Designing a nanobody against a Trifolium cytochrome P450

A tryptophan on a β-strand is the landmark of this site, which is made mostly of strand residues. The target is a Trifolium sequence annotated as cytochrome P450, possibly just one domain of the protein, and the binder is a nanobody (VHH). All structures and binding effects described here are computed predictions, not measurements.

Target sequence: MKILSWNIRGLGGLEKRKAVSRLVGDKHPFILCLQETKMQVCDASLCSAIWGCSSYDFSYLSSVGASGGLLTIWDSSEVEVWASTSREHVLWCHGRFIKSGEHFYLANVYAPCDLCAK

Starting nanobody: QVQLQESGGGLVQAGGSLRLSCAASGITFGGNALAWYRQTPGKQRERIAIIKIGGNTEYVDSVKGRFTISRDDAKNTMYLQMNSLIPEDTAVYYCNLKGPEGGEERNFWGRGTQVTVSS

Predicted starting complex, target first:
């Protein structure tokens, strides 16, 4: 079971998408968390380019202009996620690992001082 | 209070089409996986279609190519387009949304809508 996190600093360019795709192919993560995507919309076309033809699902939080953005992608054959919500700079997923049945909450976080700012 | 309300069921001749709708109040569909189930008398409720958080879909073999699940999160509504209907599709159809984290109420259900396919 692998959960990978990467502050990608821009996902709009082909080279970064290829790099993420290589990481997915080499490591076969259950869950991939990307930060600073700088993408207002992440759609299935983008996620398929990164994840490949394996079964997946995803959730994202839009960037504000060219700032921020979060993307979480998971292997839907290994992980069942039934809900994903976002608040400020956190993208939450609530689900279970299919083989073990264990429930989990996962936070994909960008912005190093959001908790301090509250 | 969470409520799911199905509509669009009814009587249709074999080969016909129906579009089911499910509207939600008290909860937002966005960010949740959604499903359609159906139940015939004497059988367990069967999940026939799911639309995932990112929009990817899965179907049981008996409806693949004939049924299409979709969502419109801006309208807080889910749909099931049912084409090439056969009498074996006769059932009560239920809308399903997985509930918020932290509870035994992990699934929210509509009251169901009857679909009857005559030969």
């Amino acid at each position: 079971m692998k959960i990978l996190s990467w502050n990608i600093r821009g996902l709009g360019g082909l080279e970064k998408r290829k790099a993420v795709s290589r990481l997915v192919g080499d490591k076969h993560p259950f869950i991939l968390c990307l930060q600073e995507t700088k993408m207002q919309v992440c759609d299935a076309s983008l996620c398929s380019a990164i994840w490949g033809c394996s079964s997946y699902d995803f959730s994202y939080l839009s960037s504000v202009g060219a700032s921020g953005g979060l993307l979480t992608i998971w292997d839907s054959s290994e992980v069942e996620v039934w809900a994903s919500t976002s608040r400020e700079h956190v993208l939450w997923c609530h689900g279970r690992f299919i083989k073990s049945g264990e429930h989990f909450y996962l936070a994909n976080v960008y912005a190093p001082c959001d908790l301090c700012a509250k | 209070q969470v409520q799911l309300q199905e509509s669009g069921g009814g009587l249709v001749q074999a080969g016909g089409s129906l579009r089911l709708s499910c509207a939600a109040s008290g909860i937002t569909f966005g960010g949740n996986a959604l499903a359609w189930y159906r139940q015939t008398p004497g059988k367990q409720r069967e999940r026939i279609a799911i639309i995932k958080i990112g929009g990817n879909t899965e179907y049981v073999d008996s409806v693949k190519g004939r049924f299409t699940i979709s969502r419109d999160d801006a309208k807080n509504t889910m749909y099931l387009q049912m084409n090439s209907l056969i009498p074996e599709d006769t059932a009560v159809y239920y809308c399903n949304l997985k509930g918020p984290e932290g509870g035994e109420e992990r699934n929210f259900w509509g009251r169901g809508t009857q679909v009857t396919v005559s030969s």

Numbering is sequential along each chain and follows no antibody scheme. At the start, the nanobody's CDR1 makes backbone hydrogen bonds to target W82, the landmark tryptophan, and to S84. CDR2 lies along target Y56 to F58, while CDR3 reaches target E80, W82 and Y105. Every substitution is in the nanobody, and each mutant is built on and compared with the incumbent, the best design so far.

1. A33->R lowers predicted affinity sharply. In CDR1, A33 makes a backbone-to-backbone hydrogen bond with target W82, whereas the mutant has no reliable docked position. Arginine has the same backbone groups, so the likely problem is fitting a long, charged side chain where the two chains run so close.

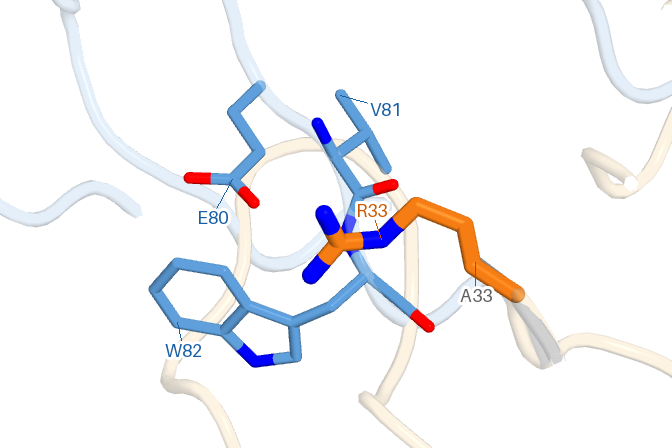
A33->R near target E80, V81 and W82, laid onto the incumbent's pose, with the old side chain gray, the new one orange and target residues blue. Each close-up shows one of several predicted models, with close polar atoms joined by dashes; the description keeps to bonds found in a majority of the models.

2. With N56->W, predicted affinity falls a long way. N56 in CDR2 hydrogen-bonds to the backbone of target Y56, and with tryptophan there the complex cannot be modelled with confidence. A bulky indole is probably a poor stand-in for a small amide at this spacing.

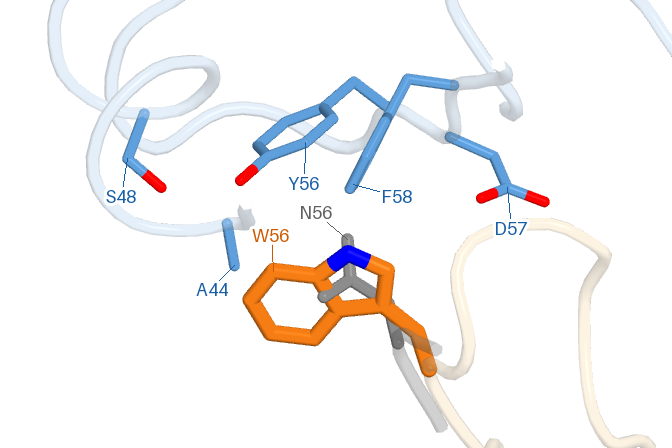
N56->W with target Y56, D57 and F58 nearby.

3. K52->T + K98->I scores far below the incumbent. K52 in CDR2 rests against target D57 and hydrogen-bonds to S76, while K98 in CDR3 forms a salt bridge with target E80 and lies against W82. Both replacements are short and uncharged, and no convincing binding mode remains. The pair cannot tell us which loss matters more.

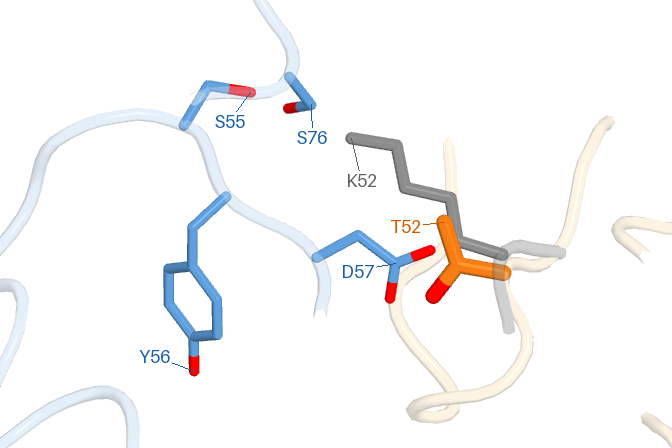
K52->T beside target D57 and S76, laid onto the incumbent's pose.

4. I53->M + E101->N is predicted to weaken binding greatly. I53 in CDR2 nestles among target W74, V81, A83 and S84, and E101 in CDR3 hydrogen-bonds to target Y105. The mutant's placement is uncertain. Flexible methionine may fill the patch less well than branched isoleucine, but the shorter, neutral asparagine could also be responsible.

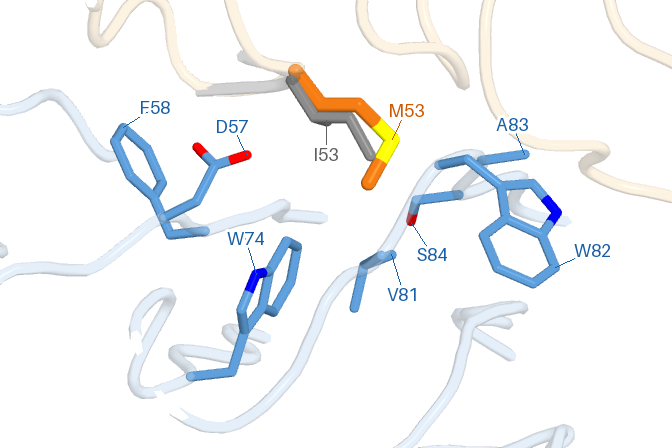
I53->M among target W74, V81, A83 and S84, laid onto the incumbent's pose.

5. For G54->F + N56->W, predicted affinity is much lower. G54 in CDR2 hydrogen-bonds through its backbone to target D57 and F58, close to where N56 holds the target backbone. With two aromatics added, no dependable complex emerges. N56->W does this on its own, so we learn little about the phenylalanine.

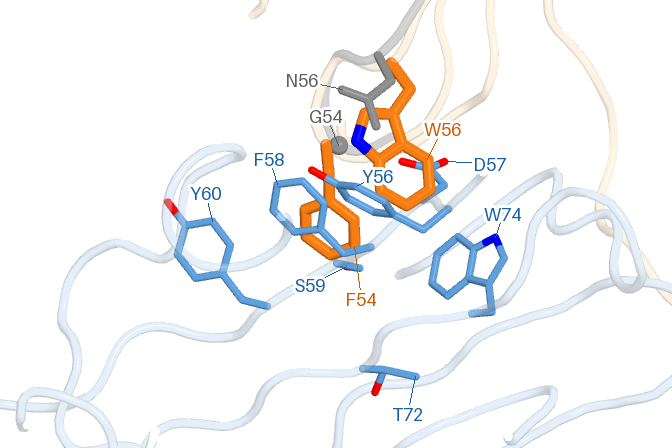
G54->F + N56->W along target Y56 to Y60, laid onto the incumbent's pose.

6. G54->D alone brings a large decrease in predicted affinity. The backbone bonds to target D57 and F58 give way to an unresolved docking. Glycine probably lets the loop approach more closely than a residue with a side chain can, and a carboxylate near target D57 may add repulsion.

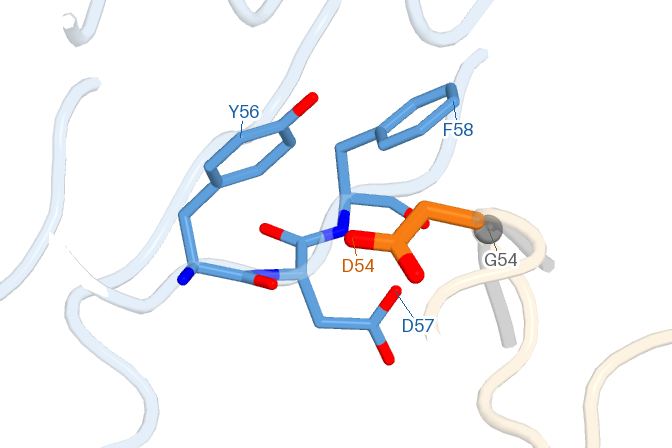
G54->D next to target Y56, D57 and F58, laid onto the incumbent's pose.

7. Predicted affinity falls steeply with I53->H + R106->D, and the model finds no trustworthy arrangement. R106 in CDR3 has no lasting target contact at this stage, which makes the polar ring at 53, facing target W74, V81 and A83, the more obvious suspect. An indirect effect of the charge reversal is still possible.

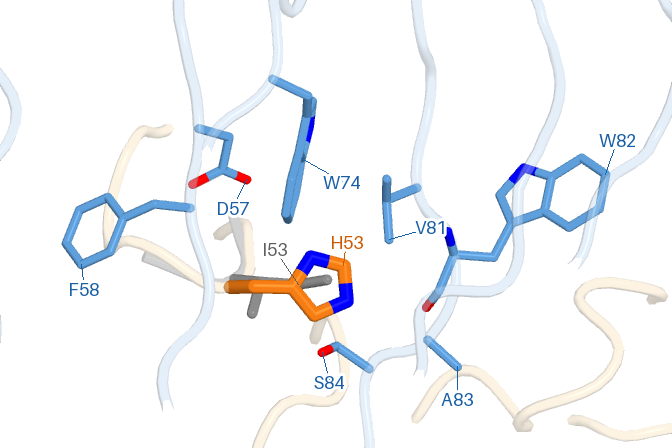
I53->H facing target W74, V81, A83 and S84.

8. G99->Y scores well below the incumbent. G99 in CDR3 makes no persistent contact with the target, yet tyrosine leaves the nanobody without a well-defined docking. Lost contacts cannot explain this. The loop may need glycine's backbone freedom or small size.

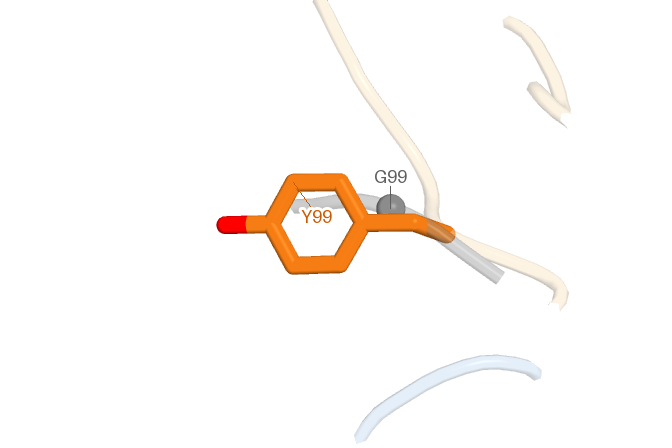
G99->Y, with no target residue close enough to be drawn.

9. K52->F is predicted to weaken binding substantially. Phenylalanine still lies against target D57 but cannot make lysine's hydrogen bond to S76. Nanobody I53 also loses target V81, and new contacts from nanobody P100 to target W82 and H103 do not compensate. This acidic, polar spot seems to want a long, positively charged donor.

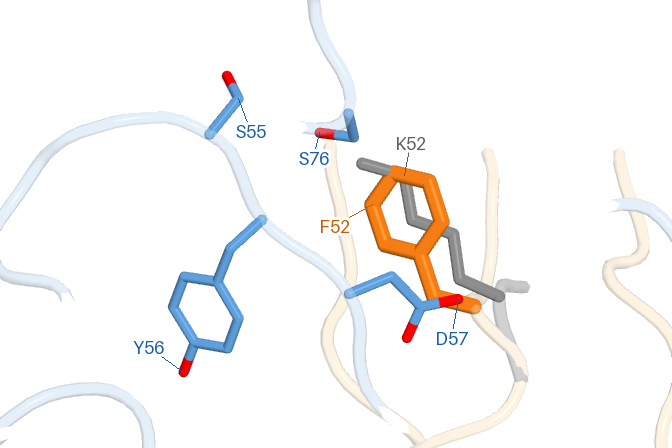
K52->F beside target S55, Y56, D57 and S76.

10. With G99->D, predicted affinity is again far lower. There is no steady glycine contact to lose, but the mutant cannot be placed reliably. Aspartate is much smaller than tyrosine, so great bulk is unlikely to be the whole explanation at this position.

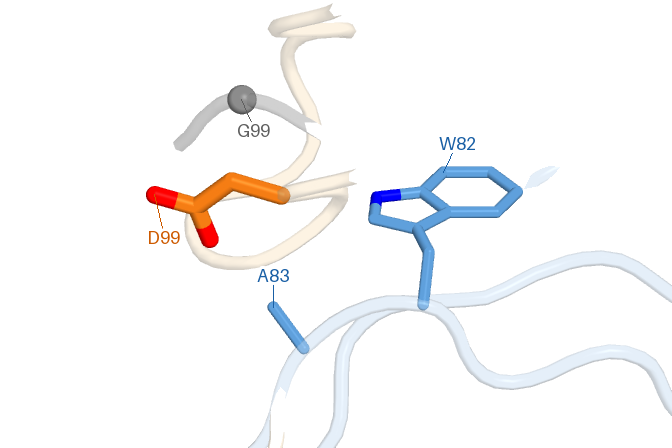
G99->D near target W82 and A83, laid onto the incumbent's pose.

11. G99->N decreases predicted affinity, though less severely. Like glycine, asparagine stays clear of steady target contact, and nanobody G103 gains a backbone hydrogen bond to target Y105. Asparagine adopts glycine-like backbone angles more readily than most residues, which might explain the milder penalty.

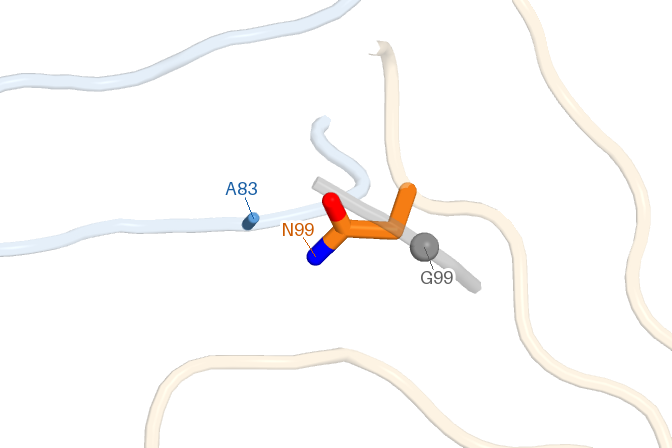
G99->N near target A83.

12. With G30->R + K98->P, predicted affinity rises, and this mutant becomes the incumbent. Position 30 in CDR1 has no regular target contact before or after. P98 gives up the salt bridge to target E80 and only grazes W82, but nanobody P100 now settles against that tryptophan. Proline may favor a useful CDR3 shape, although neither substitution is tested alone.

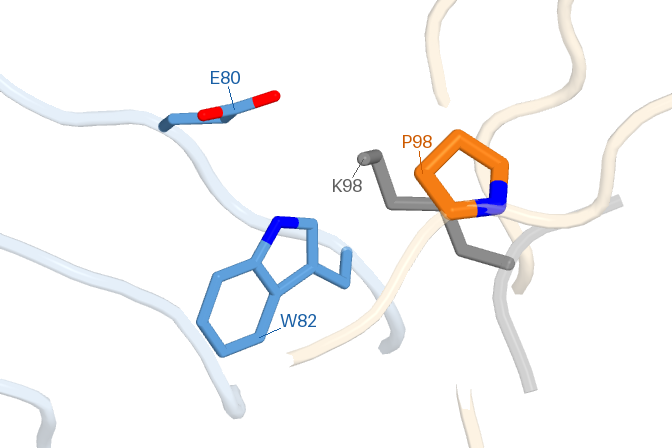
K98->P beside target E80 and W82.

13. G54->M + P100->E scores far below the new incumbent. M54 touches target F58 and Y60 but lacks glycine's backbone bonds, and neighboring I53 loses target W74 and V81. E100 keeps proline's contacts with target W82, H94 and H103 and adds a hydrogen bond to H94, while nanobody P98 gains contact with W82. The visible damage is in CDR2, which points toward M54 without proving it.

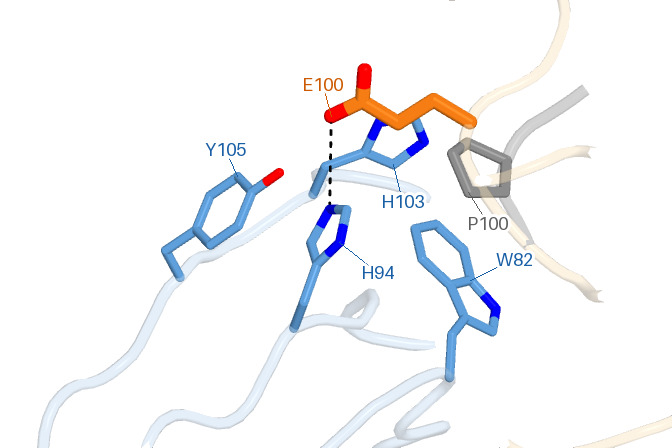
P100->E among target W82, H94, H103 and Y105.

14. N32->L increases predicted affinity and is carried forward with R30 and P98. In CDR1, asparagine only brushes target W82 and A83, whereas leucine sits against A83, a sensible nonpolar match for its methyl group. Other contacts appear too: nanobody K52 hydrogen-bonds to the target Y56 backbone, E105 hydrogen-bonds to target Y105, and R106 meets target A83. Leucine may help seat the whole interface.

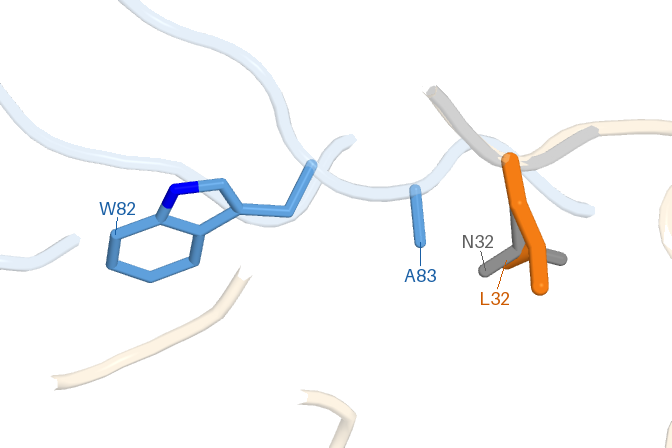
N32->L beside target W82 and A83.

15. Predicted affinity is much lower for G31->Y + P98->A. Y31 in CDR1 keeps the backbone bond to target S84 and adds contact with T85, while A98, like proline, only skims target E80 and W82. Farther away, the K52 bond to target Y56, the I53 contact with target W74 and the E105 bond to target Y105 disappear. Either added bulk or a looser CDR3 could be shifting the fit.

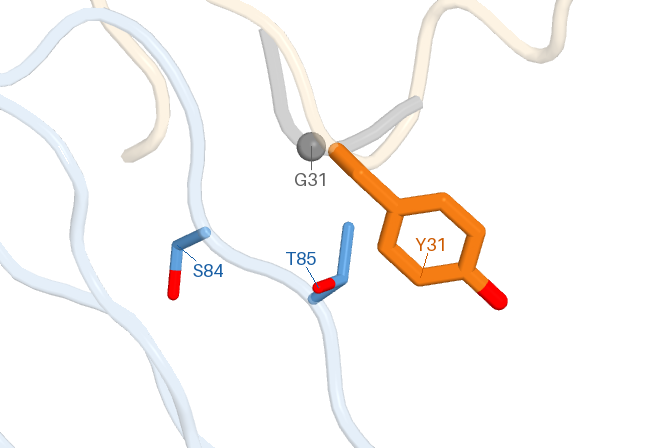
G31->Y next to target S84 and T85.

16. G99->I makes predicted affinity fall heavily. Both glycine and isoleucine make only glancing contact with target W82, but the three contacts that nanobody K52, E105 and R106 gained with L32 are lost. A β-branched residue restricts the backbone, so a change in loop shape is a plausible cause.

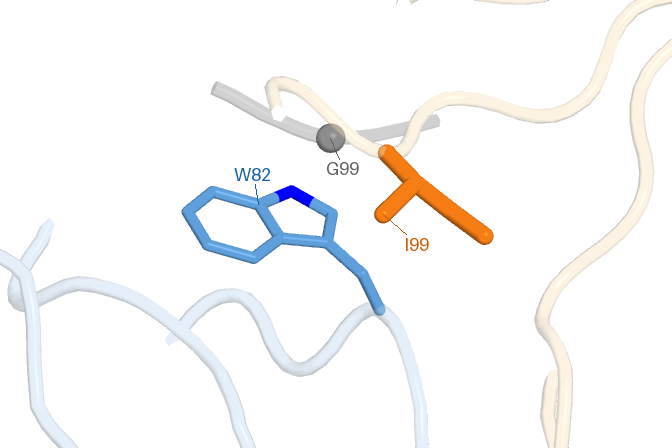
G99->I near target W82.

17. P100->L is predicted to weaken binding. Proline in CDR3 lies against target W82 and H103, whereas leucine makes no stable contact, and the same K52, E105 and R106 interactions go. Being hydrophobic is apparently not enough here, and the compact ring may help hold the loop against the aromatic residues.

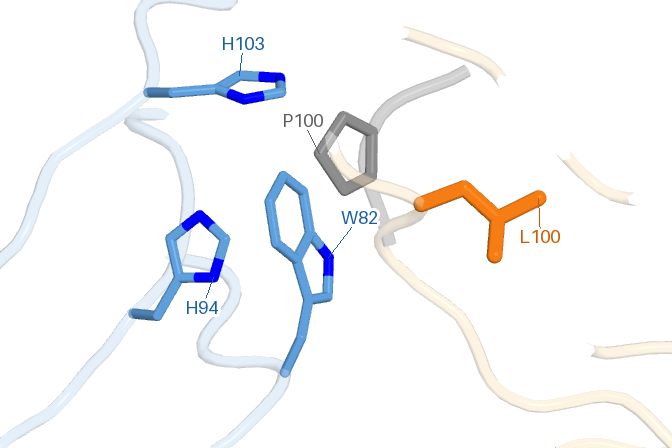
P100->L with target W82, H94 and H103.

18. G54->D, now in the background of R30, L32 and P98, scores far below the incumbent. Glycine's backbone bonds to target D57 and F58 are once more replaced by an uncertain docking. The gains made in the other loops do not rescue an aspartate this close to the target strand.

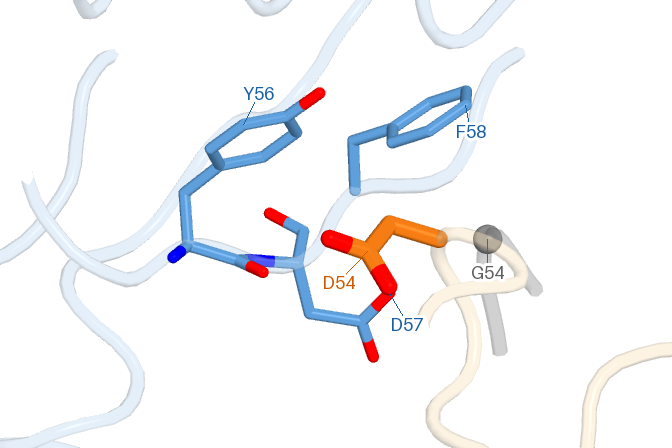
G54->D alongside target Y56, D57 and F58, laid onto the incumbent's pose.

19. With G99->L, predicted affinity decreases greatly. Leucine adds a faint touch on target A83 to glycine's on W82, but the nanobody loses the K52 bond to target Y56, the E105 bond to target Y105 and the R106 contact with target A83. Leucine is not β-branched, so the common thread at 99 seems to be the loss of glycine itself.

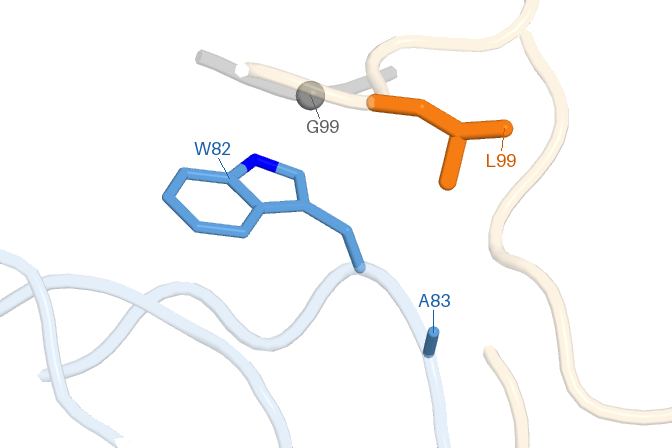
G99->L near target W82 and A83.

The best design overall is mutant 14, which carries G30->R + N32->L + K98->P. Its predicted affinity is far higher than that of the starting nanobody, and its interface is modelled with confidence. In this complex, framework residue R47 forms a salt bridge with target E80, and nanobody R106 lies against target A83 and H94, hydrogen-bonding to the histidine.

Final nanobody: QVQLQESGGGLVQAGGSLRLSCAASGITFRGLALAWYRQTPGKQRERIAIIKIGGNTEYVDSVKGRFTISRDDAKNTMYLQMNSLIPEDTAVYYCNLPGPEGGEERNFWGRGTQVTVSS

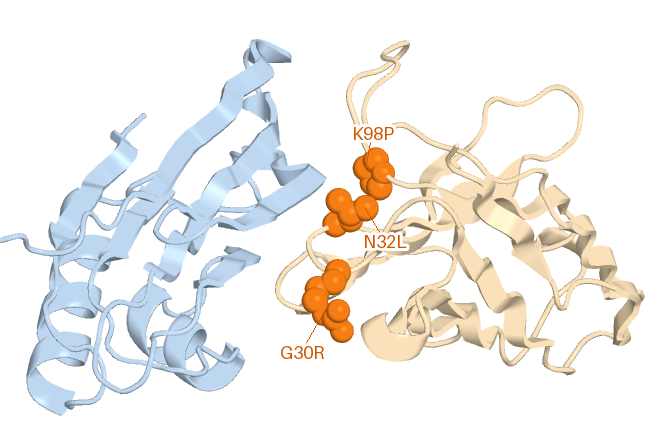
The whole final complex, with the target pale blue, the nanobody pale orange and side chains that differ from the start as orange spheres.

So what does this target want? The predictions favor close backbone pairing at two places: nanobody G31 and A33 against target S84 and W82, and nanobody I53 and G54 against target D57 and F58. Small residues appear to suit 33 and 54, and perhaps 31. The nonpolar surface around target W74, V81 and A83 is well served by aliphatic side chains, with isoleucine at 53 and leucine at 32. On the polar side, the predictions favor lysine at 52 and asparagine at 56, which hydrogen-bond to target S76 and the Y56 backbone.

In CDR3, the favored pattern is P98, G99, P100, with the second proline against target W82 and H103, and with E105 and R106 making polar contacts farther along. P98 is supported only together with R30. The predictions argue against aromatics at 52 or 56, a large charged residue at 33, and replacing the glycines at 54 or 99. They also warn against judging a substitution by its own contacts, since a new local contact often comes with losses elsewhere in the interface.